Fitting a minibinder to a bacterial MmcQ/YjbR family protein

A surface that mixes exposed aromatic rings with clustered arginines asks two things of a binder. It must cover greasy patches, and it must accommodate charged groups that are already comfortable in water. That is the problem at this site on a bacterial MmcQ/YjbR family DNA-binding protein. All structures and binding outcomes here are computational predictions, and none comes from an assay.

The target sequence is: MTDPGDVPPEILARLRPVCLGLPEAYEEPAWVGTRWRIRKRTFAHVLTVDPDHQAAYARAAASDEPICVLTFRSPGDEIAGLLAGGRPFFKPDWGADVVGMVVDDGVDWAEVGELLTESYCVLAPKKLAALVDRPDGPPARPTGPGQPSGTSGARRDMLPG

The starting binder, 63 residues long, is: SDKARAEKIASQIESVRKQLKKLKKEGKEKSKAYEELADELDELWWELFAGYNSEELYKKLKQ

Modelled complex:
């Protein structure tokens, strides 16, 4: 039952909290792999690239084996910086603002979270983008009991965050 | 089939490109209609290139 384009479940488990935590973001199957969108626009797409079927991806990523790839949008003035750092980033032939990265065991998931949040903010309506804290990130998650969060700003020196 | 799906998407791209050209000739490239079609075109290209054998189709579309 394994589709060549299927994404390993552990990678999806890493991406879903980031993508679905963004206002009004949703997930749906793409032709190949899984994508996340805001309104009618895609801000993240993950797929397993098969060299026999997505040759251009395989060449761009320098792989002769199936690999998991994440594509997202980057502001135009930041793309050169991402690509200059080299691996894991590559530039697909389409979409002037689209950047790809190879997703493997070396992924910095905090960096991915920042990149996907920025991709979302490029596309989202201004009111929705304003709800998202770019590069600094919002608090991880406000959840129930046991969460070390709190209003303690009056004690020492800081407002609770 | 994957080839048939890719050709269908390429046909959709062609249709949207023609509509965008028409709106641009009418001076409507800043209209909401133009913006929505441009967004649709961008999404169609993204889908096509992640699909199977998309490099050949992209080369044909650039002609």
């Amino acid at each position: 039952m394994t589709d060549p384009g299927d994404v390993p479940p552990e990678i999806l488990a890493r991406l879903r909290p980031v993508c679905l935590g963004l206002p009004e973001a949703y997930e749906e199957p793409a032709w190949v792999g899984t994508r996340w969108r805001i309104r009618k626009r895609t801000f993240a797409h993950v797929l397993t690239v098969d060299p026999d079927h997505q040759a251009a991806y395989a060449r761009a990523a320098a792989s002769d084996e199936p690999i998991c790839v994440l594509t997202f949008r980057s502001p135009g003035d930041e793309i050169a910086g991402l690509l200059a750092g080299g691996r894991p980033f590559f530039k697909p032939d389409w979409g002037a603002d689209v950047v790809g990265m190879v997703v493997d065991d070396g992924v910095d998931w905090a960096e991915v979270g920042e990149l996907l949040t920025e991709s979302y903010c490029v596309l989202a309506p201004k009111k929705l983008a304003a709800l998202v804290d770019r590069p600094d990130g919002p608090p991880a998650r406000p959840t129930g009991p046991g969460q070390p969060s709190g209003t303690s700003g009056a004690r020492r020196d800081m407002l609770p965050g | 089939s994957d080839k048939a799906r890719a050709e269908k998407i390429a046909s959709q791209i062609e249709s949207v490109r023609k509509q965008l050209k028409k709106l641009k000739k009418e001076g409507k490239e800043k209209s909401k209609a133009y913006e929505e079609l441009a967004d649709e075109l961008d999404e169609l290209w993204w889908e096509l290139f992640a699909g199977y054998n998309s490099e050949e189709l992209y080369k044909k579309l650039k002609q």

The binder has three helices. Asp2, Arg5, Ala6 and Ile9 on the first gather around the target's Trp31. On the second, Asp39, Asp42 and Glu43 face the target's arginines, while Trp46 lies against its strands. A loop leads into the third, where Glu55 pairs with the target's Arg59. Each design modifies the current lead, initially this starting binder, and is compared with it.

The first design changes aspartate 39 to glutamate, and predicted affinity turns out about the same. Either acid on the second helix rests against the target's Arg41 and forms a salt bridge with it, so the extra carbon appears to add little. The substitution is not kept.

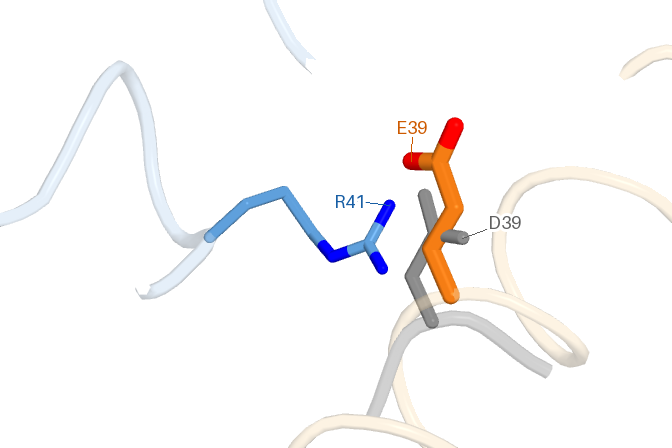
Aspartate 39 to glutamate beside Arg41, with the old side chain gray, the new one orange and target residues blue. These views use one predicted model apiece and draw its polar contacts as dashes; some don't hold up in repeat predictions, and the text doesn't count them.

The glycine 51 to tryptophan substitution reduces predicted affinity. This loop glycine only grazes the target. Tryptophan leans on the target's Trp31 and Val32 and gains a backbone hydrogen bond to Gln54, but the backbone bond between binder Asn53 and target His53 disappears. The added bulk may displace the loop, and the starting binder remains the current lead.

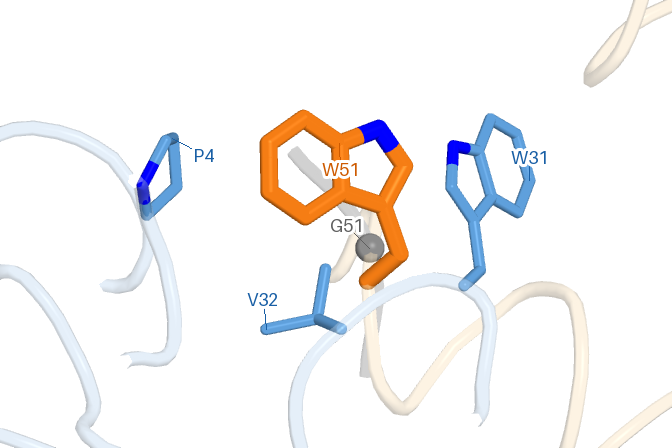
Glycine 51 to tryptophan, with the target's Trp31 and Val32.

If the binder's glutamate 43 becomes aspartate, the complex is expected to form about as readily. From the second helix, glutamate bridges the target's Arg37, Arg41 and Arg73 and hydrogen-bonds to Thr42. The shorter acid retains Arg37 and Thr42 only. A new bond from binder Glu47 to the target's Trp31 backbone may compensate. Glutamate stays.

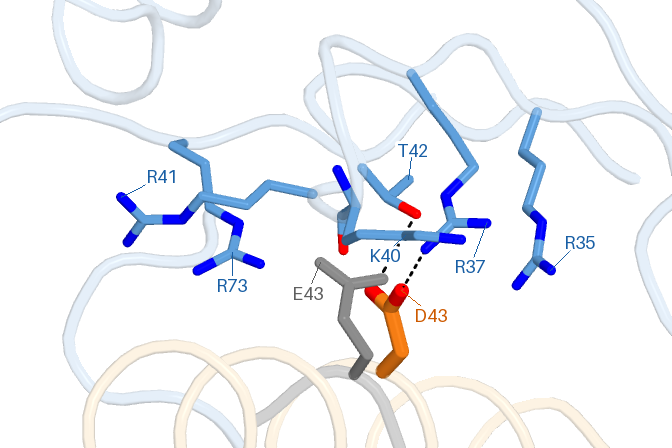
Glutamate 43 to aspartate, with the target's Arg37, Arg41, Thr42 and Arg73.

With lysine 25 to alanine, aspartate 39 to asparagine and tyrosine 52 to lysine together, predicted affinity comes out higher. Position 25, on the first helix, makes no lasting contact either way. Asn39 replaces the salt bridge to the target's Arg41 with a hydrogen bond. In the loop, Lys52 keeps tyrosine's contacts with target Trp31 and Val32 but gives up His53 and Gln54. Binder Phe49 and Lys62 also reach the target's Asp93. No single substitution can take the credit, and all three enter the current lead.

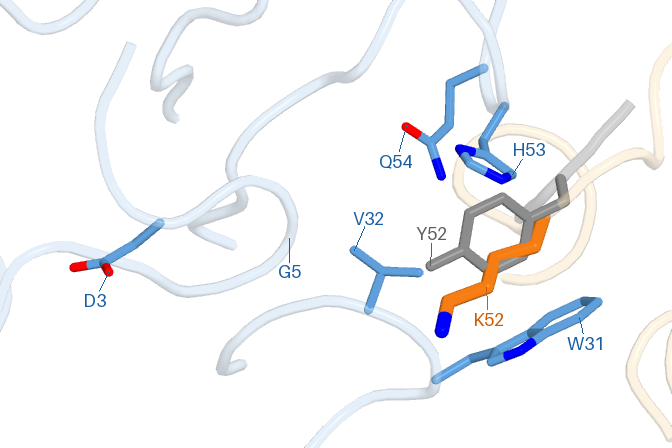
Tyrosine 52 to lysine, with the target's Trp31, Val32, His53 and Gln54.

Combining lysine 52 to leucine, serine 54 to valine and glutamate 55 to tyrosine reduces modelled affinity. Leu52 slips away from the target's Trp31 and Val32, while position 54, on the third helix, stays out of contact. Tyr55 has no charge to sustain the salt bridge with the target's Arg59. Either loss could matter, and the set is dropped.

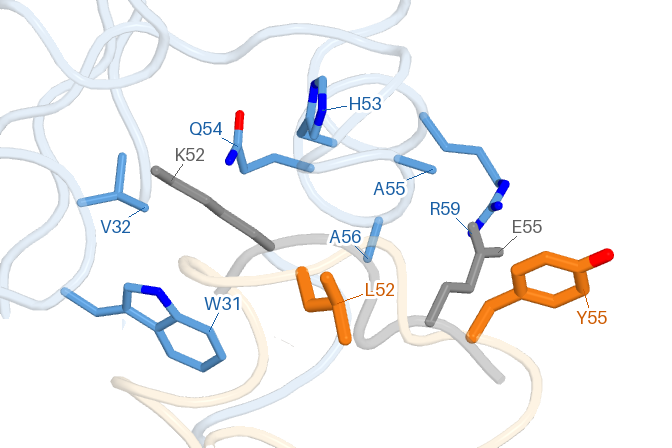
Lysine 52 to leucine and glutamate 55 to tyrosine, with the target's Trp31, Val32 and Arg59.

If glycine 51 becomes serine, the complex is predicted to form far less readily. Serine gains contact with the target's Trp31, but binder Asp42 loses its bridge to Arg41, and binder Ala50 and Lys52 lose Tyr57 and Val32, respectively. Since both small and large side chains fare poorly here, the loop may need a backbone shape that glycine adopts most easily. Glycine stays.

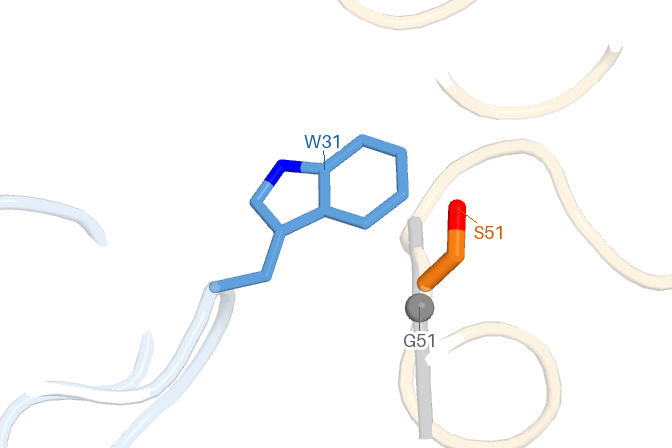
Glycine 51 to serine beside the target's Trp31.

Predicted affinity following tryptophan 45 to phenylalanine turns out higher. The tryptophan, on the second helix, touches the target's Trp94, whereas phenylalanine has no persistent target contact. Elsewhere, binder Asp2, Glu47 and Ser54 gain interactions with the target's Trp31. The smaller ring may let the binder settle differently, though that is an inference. This becomes the current lead.

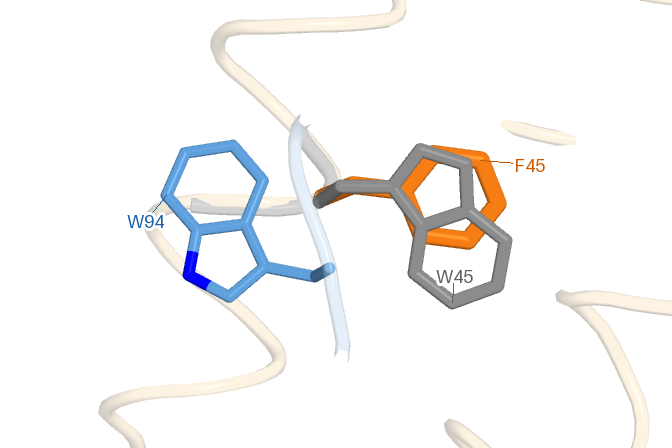
Tryptophan 45 to phenylalanine near the target's Trp94.

The alanine 50 to serine substitution is roughly neutral for predicted affinity. Both residues sit at the end of the second helix against the target's Tyr57, and the added hydroxyl finds no hydrogen-bond partner on the target. Alanine is retained.

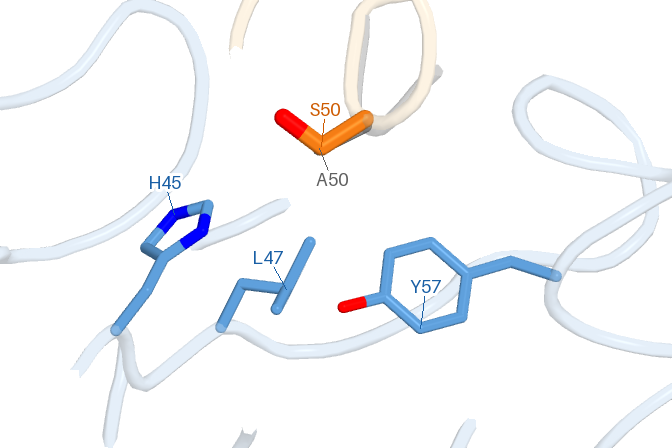
Alanine 50 to serine, with the target's His45, Leu47 and Tyr57.

If alanine 50 becomes glycine instead, the complex is expected to form about as readily. Removing the methyl group leaves only a glancing contact with the target's Tyr57, while binder Trp46 regains contact with Phe72. That methyl seems to contribute little, and the current lead is unchanged.

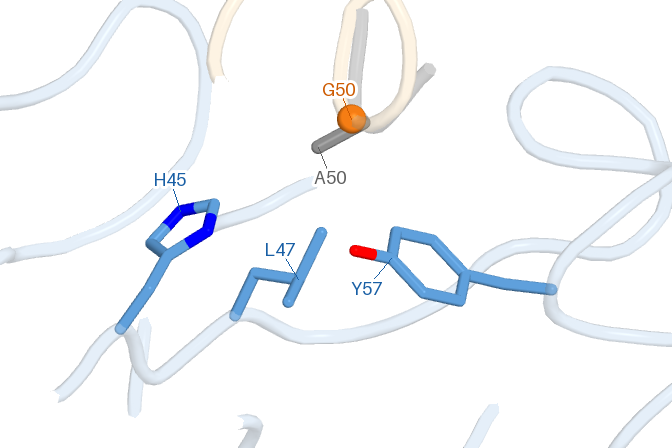
Alanine 50 to glycine, with the target's His45, Leu47 and Tyr57.

Modelled affinity following glutamate 55 to arginine is essentially unchanged. Glutamate touches the target's Ala56 and pairs with Arg59, while arginine pairs with the target's Asp93. With both charges nearby, one salt bridge can apparently stand in for another. New backbone bonds to target Gln54 and Tyr57 accompany losses around Trp31. The substitution is not carried forward.

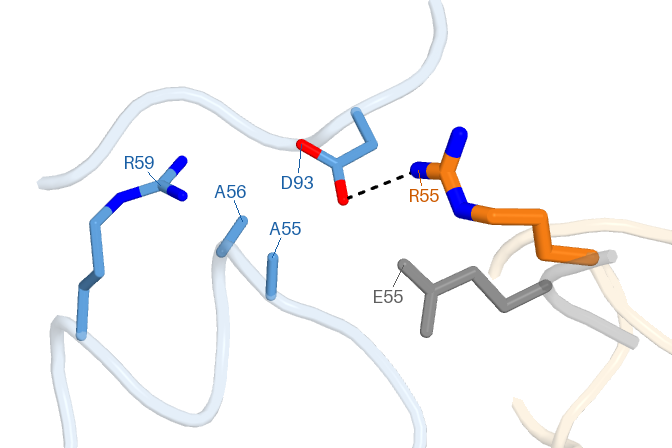
Glutamate 55 to arginine, with the target's Ala56, Arg59 and Asp93.

Making glutamate 47 to asparagine, lysine 52 to glutamine and glutamate 55 to arginine together sharply reduces predicted affinity. Asn47, on the second helix, loses glutamate's hydrogen bond to the target's Trp31 backbone. Gln52 leaves the target's Trp31 and Val32 for His53, and Arg55 again pairs with Asp93. Arginine alone is neutral, so suspicion falls on the other two substitutions or on the combination. None is kept.

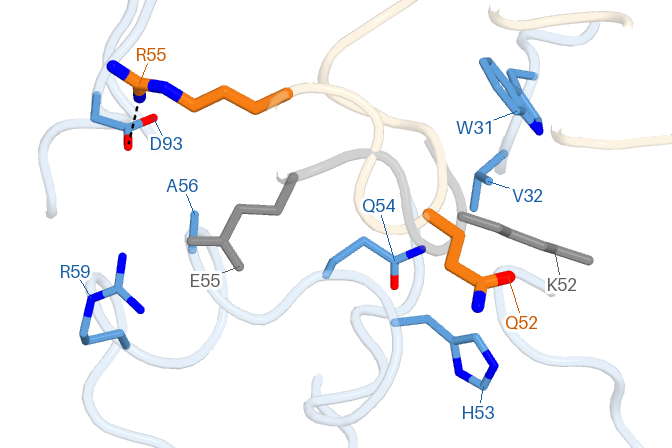
Lysine 52 to glutamine and glutamate 55 to arginine, with the target's Trp31, Val32, His53, Arg59 and Asp93.

If glutamate 43 becomes aspartate in the current lead, the complex is predicted to form less readily. Aspartate again keeps the target's Arg37 and Thr42 but loses the salt bridges to Arg41 and Arg73. The same substitution is tolerated in the starting binder, where Asp39 still offers Arg41 a charge. With asparagine now at 39, glutamate's reach may matter more, and it stays.

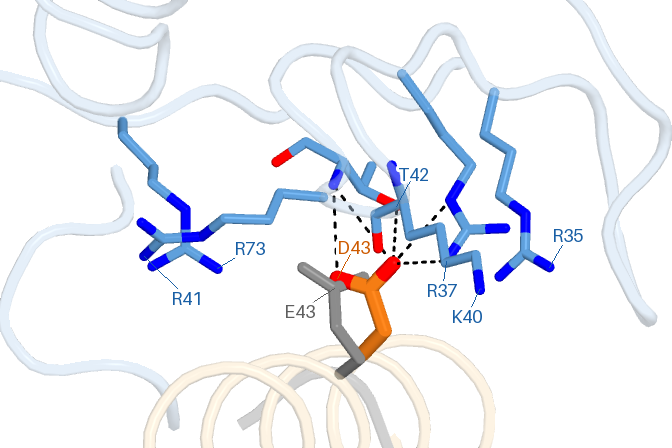
Glutamate 43 to aspartate, with the target's Arg37, Arg41, Thr42 and Arg73.

Predicted affinity following phenylalanine 49 to valine comes out higher. Late in the second helix, phenylalanine spreads across the target's Ala56, Tyr57, Pro92, Asp93 and Trp94. Valine keeps only Tyr57 and Trp94, but binder Trp46 gains a hydrogen bond to the target's Thr71 and contact with Phe72. A compact hydrophobic group may let that tryptophan seat better. This design becomes the current lead.

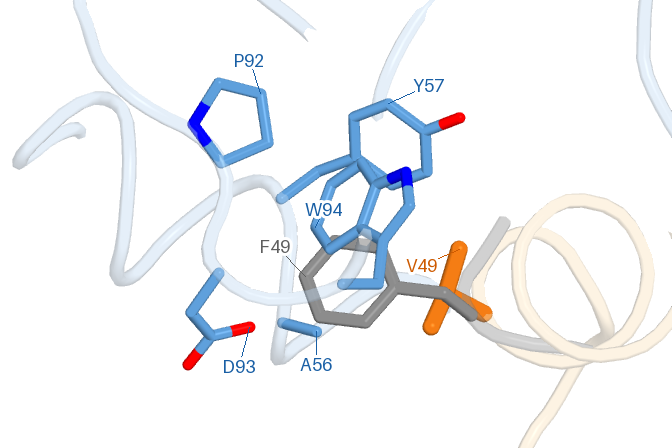
Phenylalanine 49 to valine, with the target's Ala56, Tyr57, Pro92, Asp93 and Trp94.

The glutamate 55 to methionine substitution reduces expected affinity. In the current lead, glutamate bridges the target's Arg59 and hydrogen-bonds to the Ala56 backbone. Methionine touches Ala56 but makes neither polar interaction, suggesting that a long side chain is not enough. It is set aside.

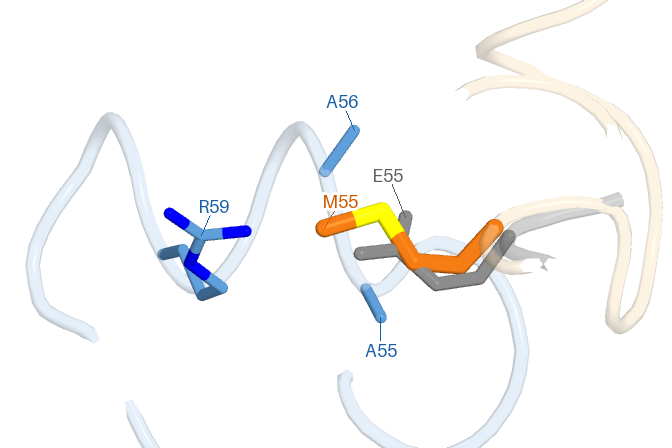
Glutamate 55 to methionine, with the target's Ala55, Ala56 and Arg59.

If the binder takes arginine 5 to glycine, glutamate 47 to threonine and glutamate 55 to proline, the complex is predicted to form far less readily. Gly5 gives up arginine's contact with the target's Trp31, and binder Asp2 lets go of it too. Thr47 gains contact with target Trp31 and a hydrogen bond to Arg35, but Pro55 loses Arg59. Glycine and proline can also unsettle helices. The blame cannot be divided, and all three are dropped.

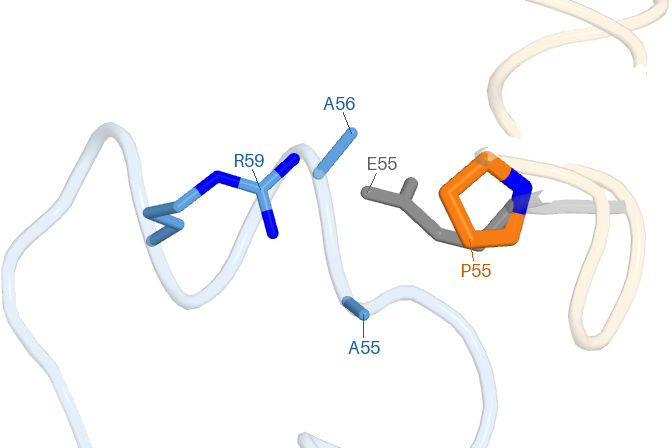
Glutamate 55 to proline, with the target's Ala55, Ala56 and Arg59.

Computed affinity following glutamate 55 to alanine turns out lower. Alanine merely brushes the target's Ala55, losing the Arg59 salt bridge and the Ala56 hydrogen bond. Alongside the methionine and arginine results, this suggests that the position benefits from a charge with a partner. Glutamate remains.

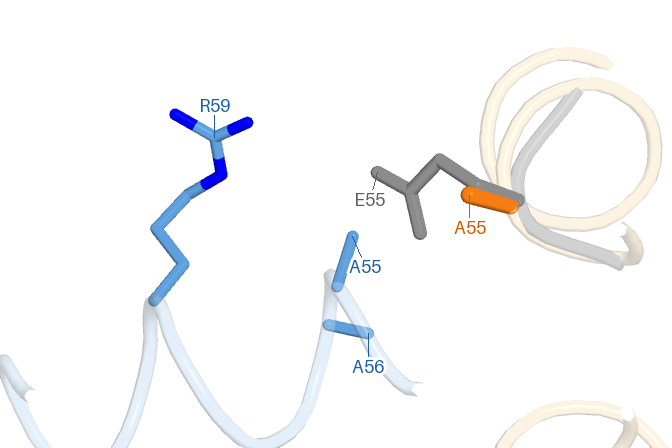
Glutamate 55 to alanine, with the target's Ala55, Ala56 and Arg59.

The glutamate 43 to tyrosine substitution greatly reduces predicted affinity. Tyrosine hydrogen-bonds to the target's Arg35, abandoning Arg37, Arg41, Arg73 and Thr42. Binder Asp42 also loses Arg41, and new salt bridges from binder Glu35 and Glu47 apparently cannot compensate. A neutral ring seems a poor match for this positive cluster, and the current lead stands.

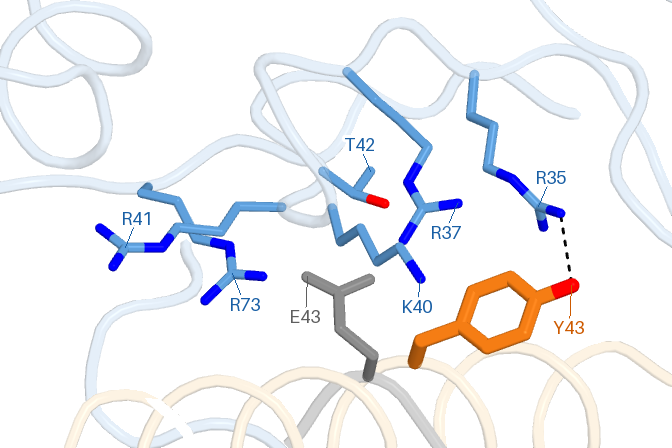
Glutamate 43 to tyrosine, with the target's Arg35, Arg37, Arg41, Thr42 and Arg73.

The best design overall carries lysine 25 to alanine, aspartate 39 to asparagine, tryptophan 45 to phenylalanine, phenylalanine 49 to valine and tyrosine 52 to lysine. Its predicted binding is far better than that of the starting binder, and its interface is modelled with confidence.

The final sequence is: SDKARAEKIASQIESVRKQLKKLKAEGKEKSKAYEELANELDELFWELVAGKNSEELYKKLKQ

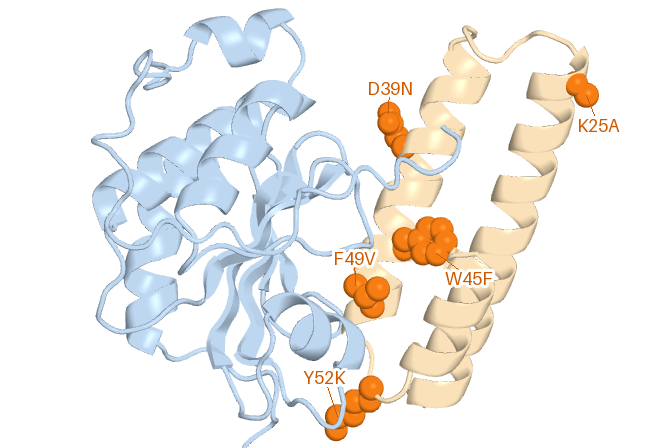
The final complex, with the target pale blue, the binder pale orange and side chains that differ from the start as orange spheres.

The predictions favor a binder that answers this target's charges. Binder position 43 does best as glutamate, long enough to span the target's Arg37, Arg41 and Arg73, with Asp42 and Asn39 beside it. Position 55 favors a charged side chain, such as glutamate facing the target's Arg59. Binder Trp46 lies against the target's His45, Thr71, Phe72 and Val98, and binder Tyr58 and Lys62 engage Asp93, although these three positions are never varied. The first helix covers the target's Trp31 through Asp2, Arg5 and Ile9.

Around Trp46, the predictions favor less bulk: phenylalanine at 45, valine at 49 and glycine at 51, with alanine, serine or glycine all tolerated at 50. They argue against adding a side chain at 51, shortening or neutralizing the acid at 43, and placing a nonpolar residue at 55.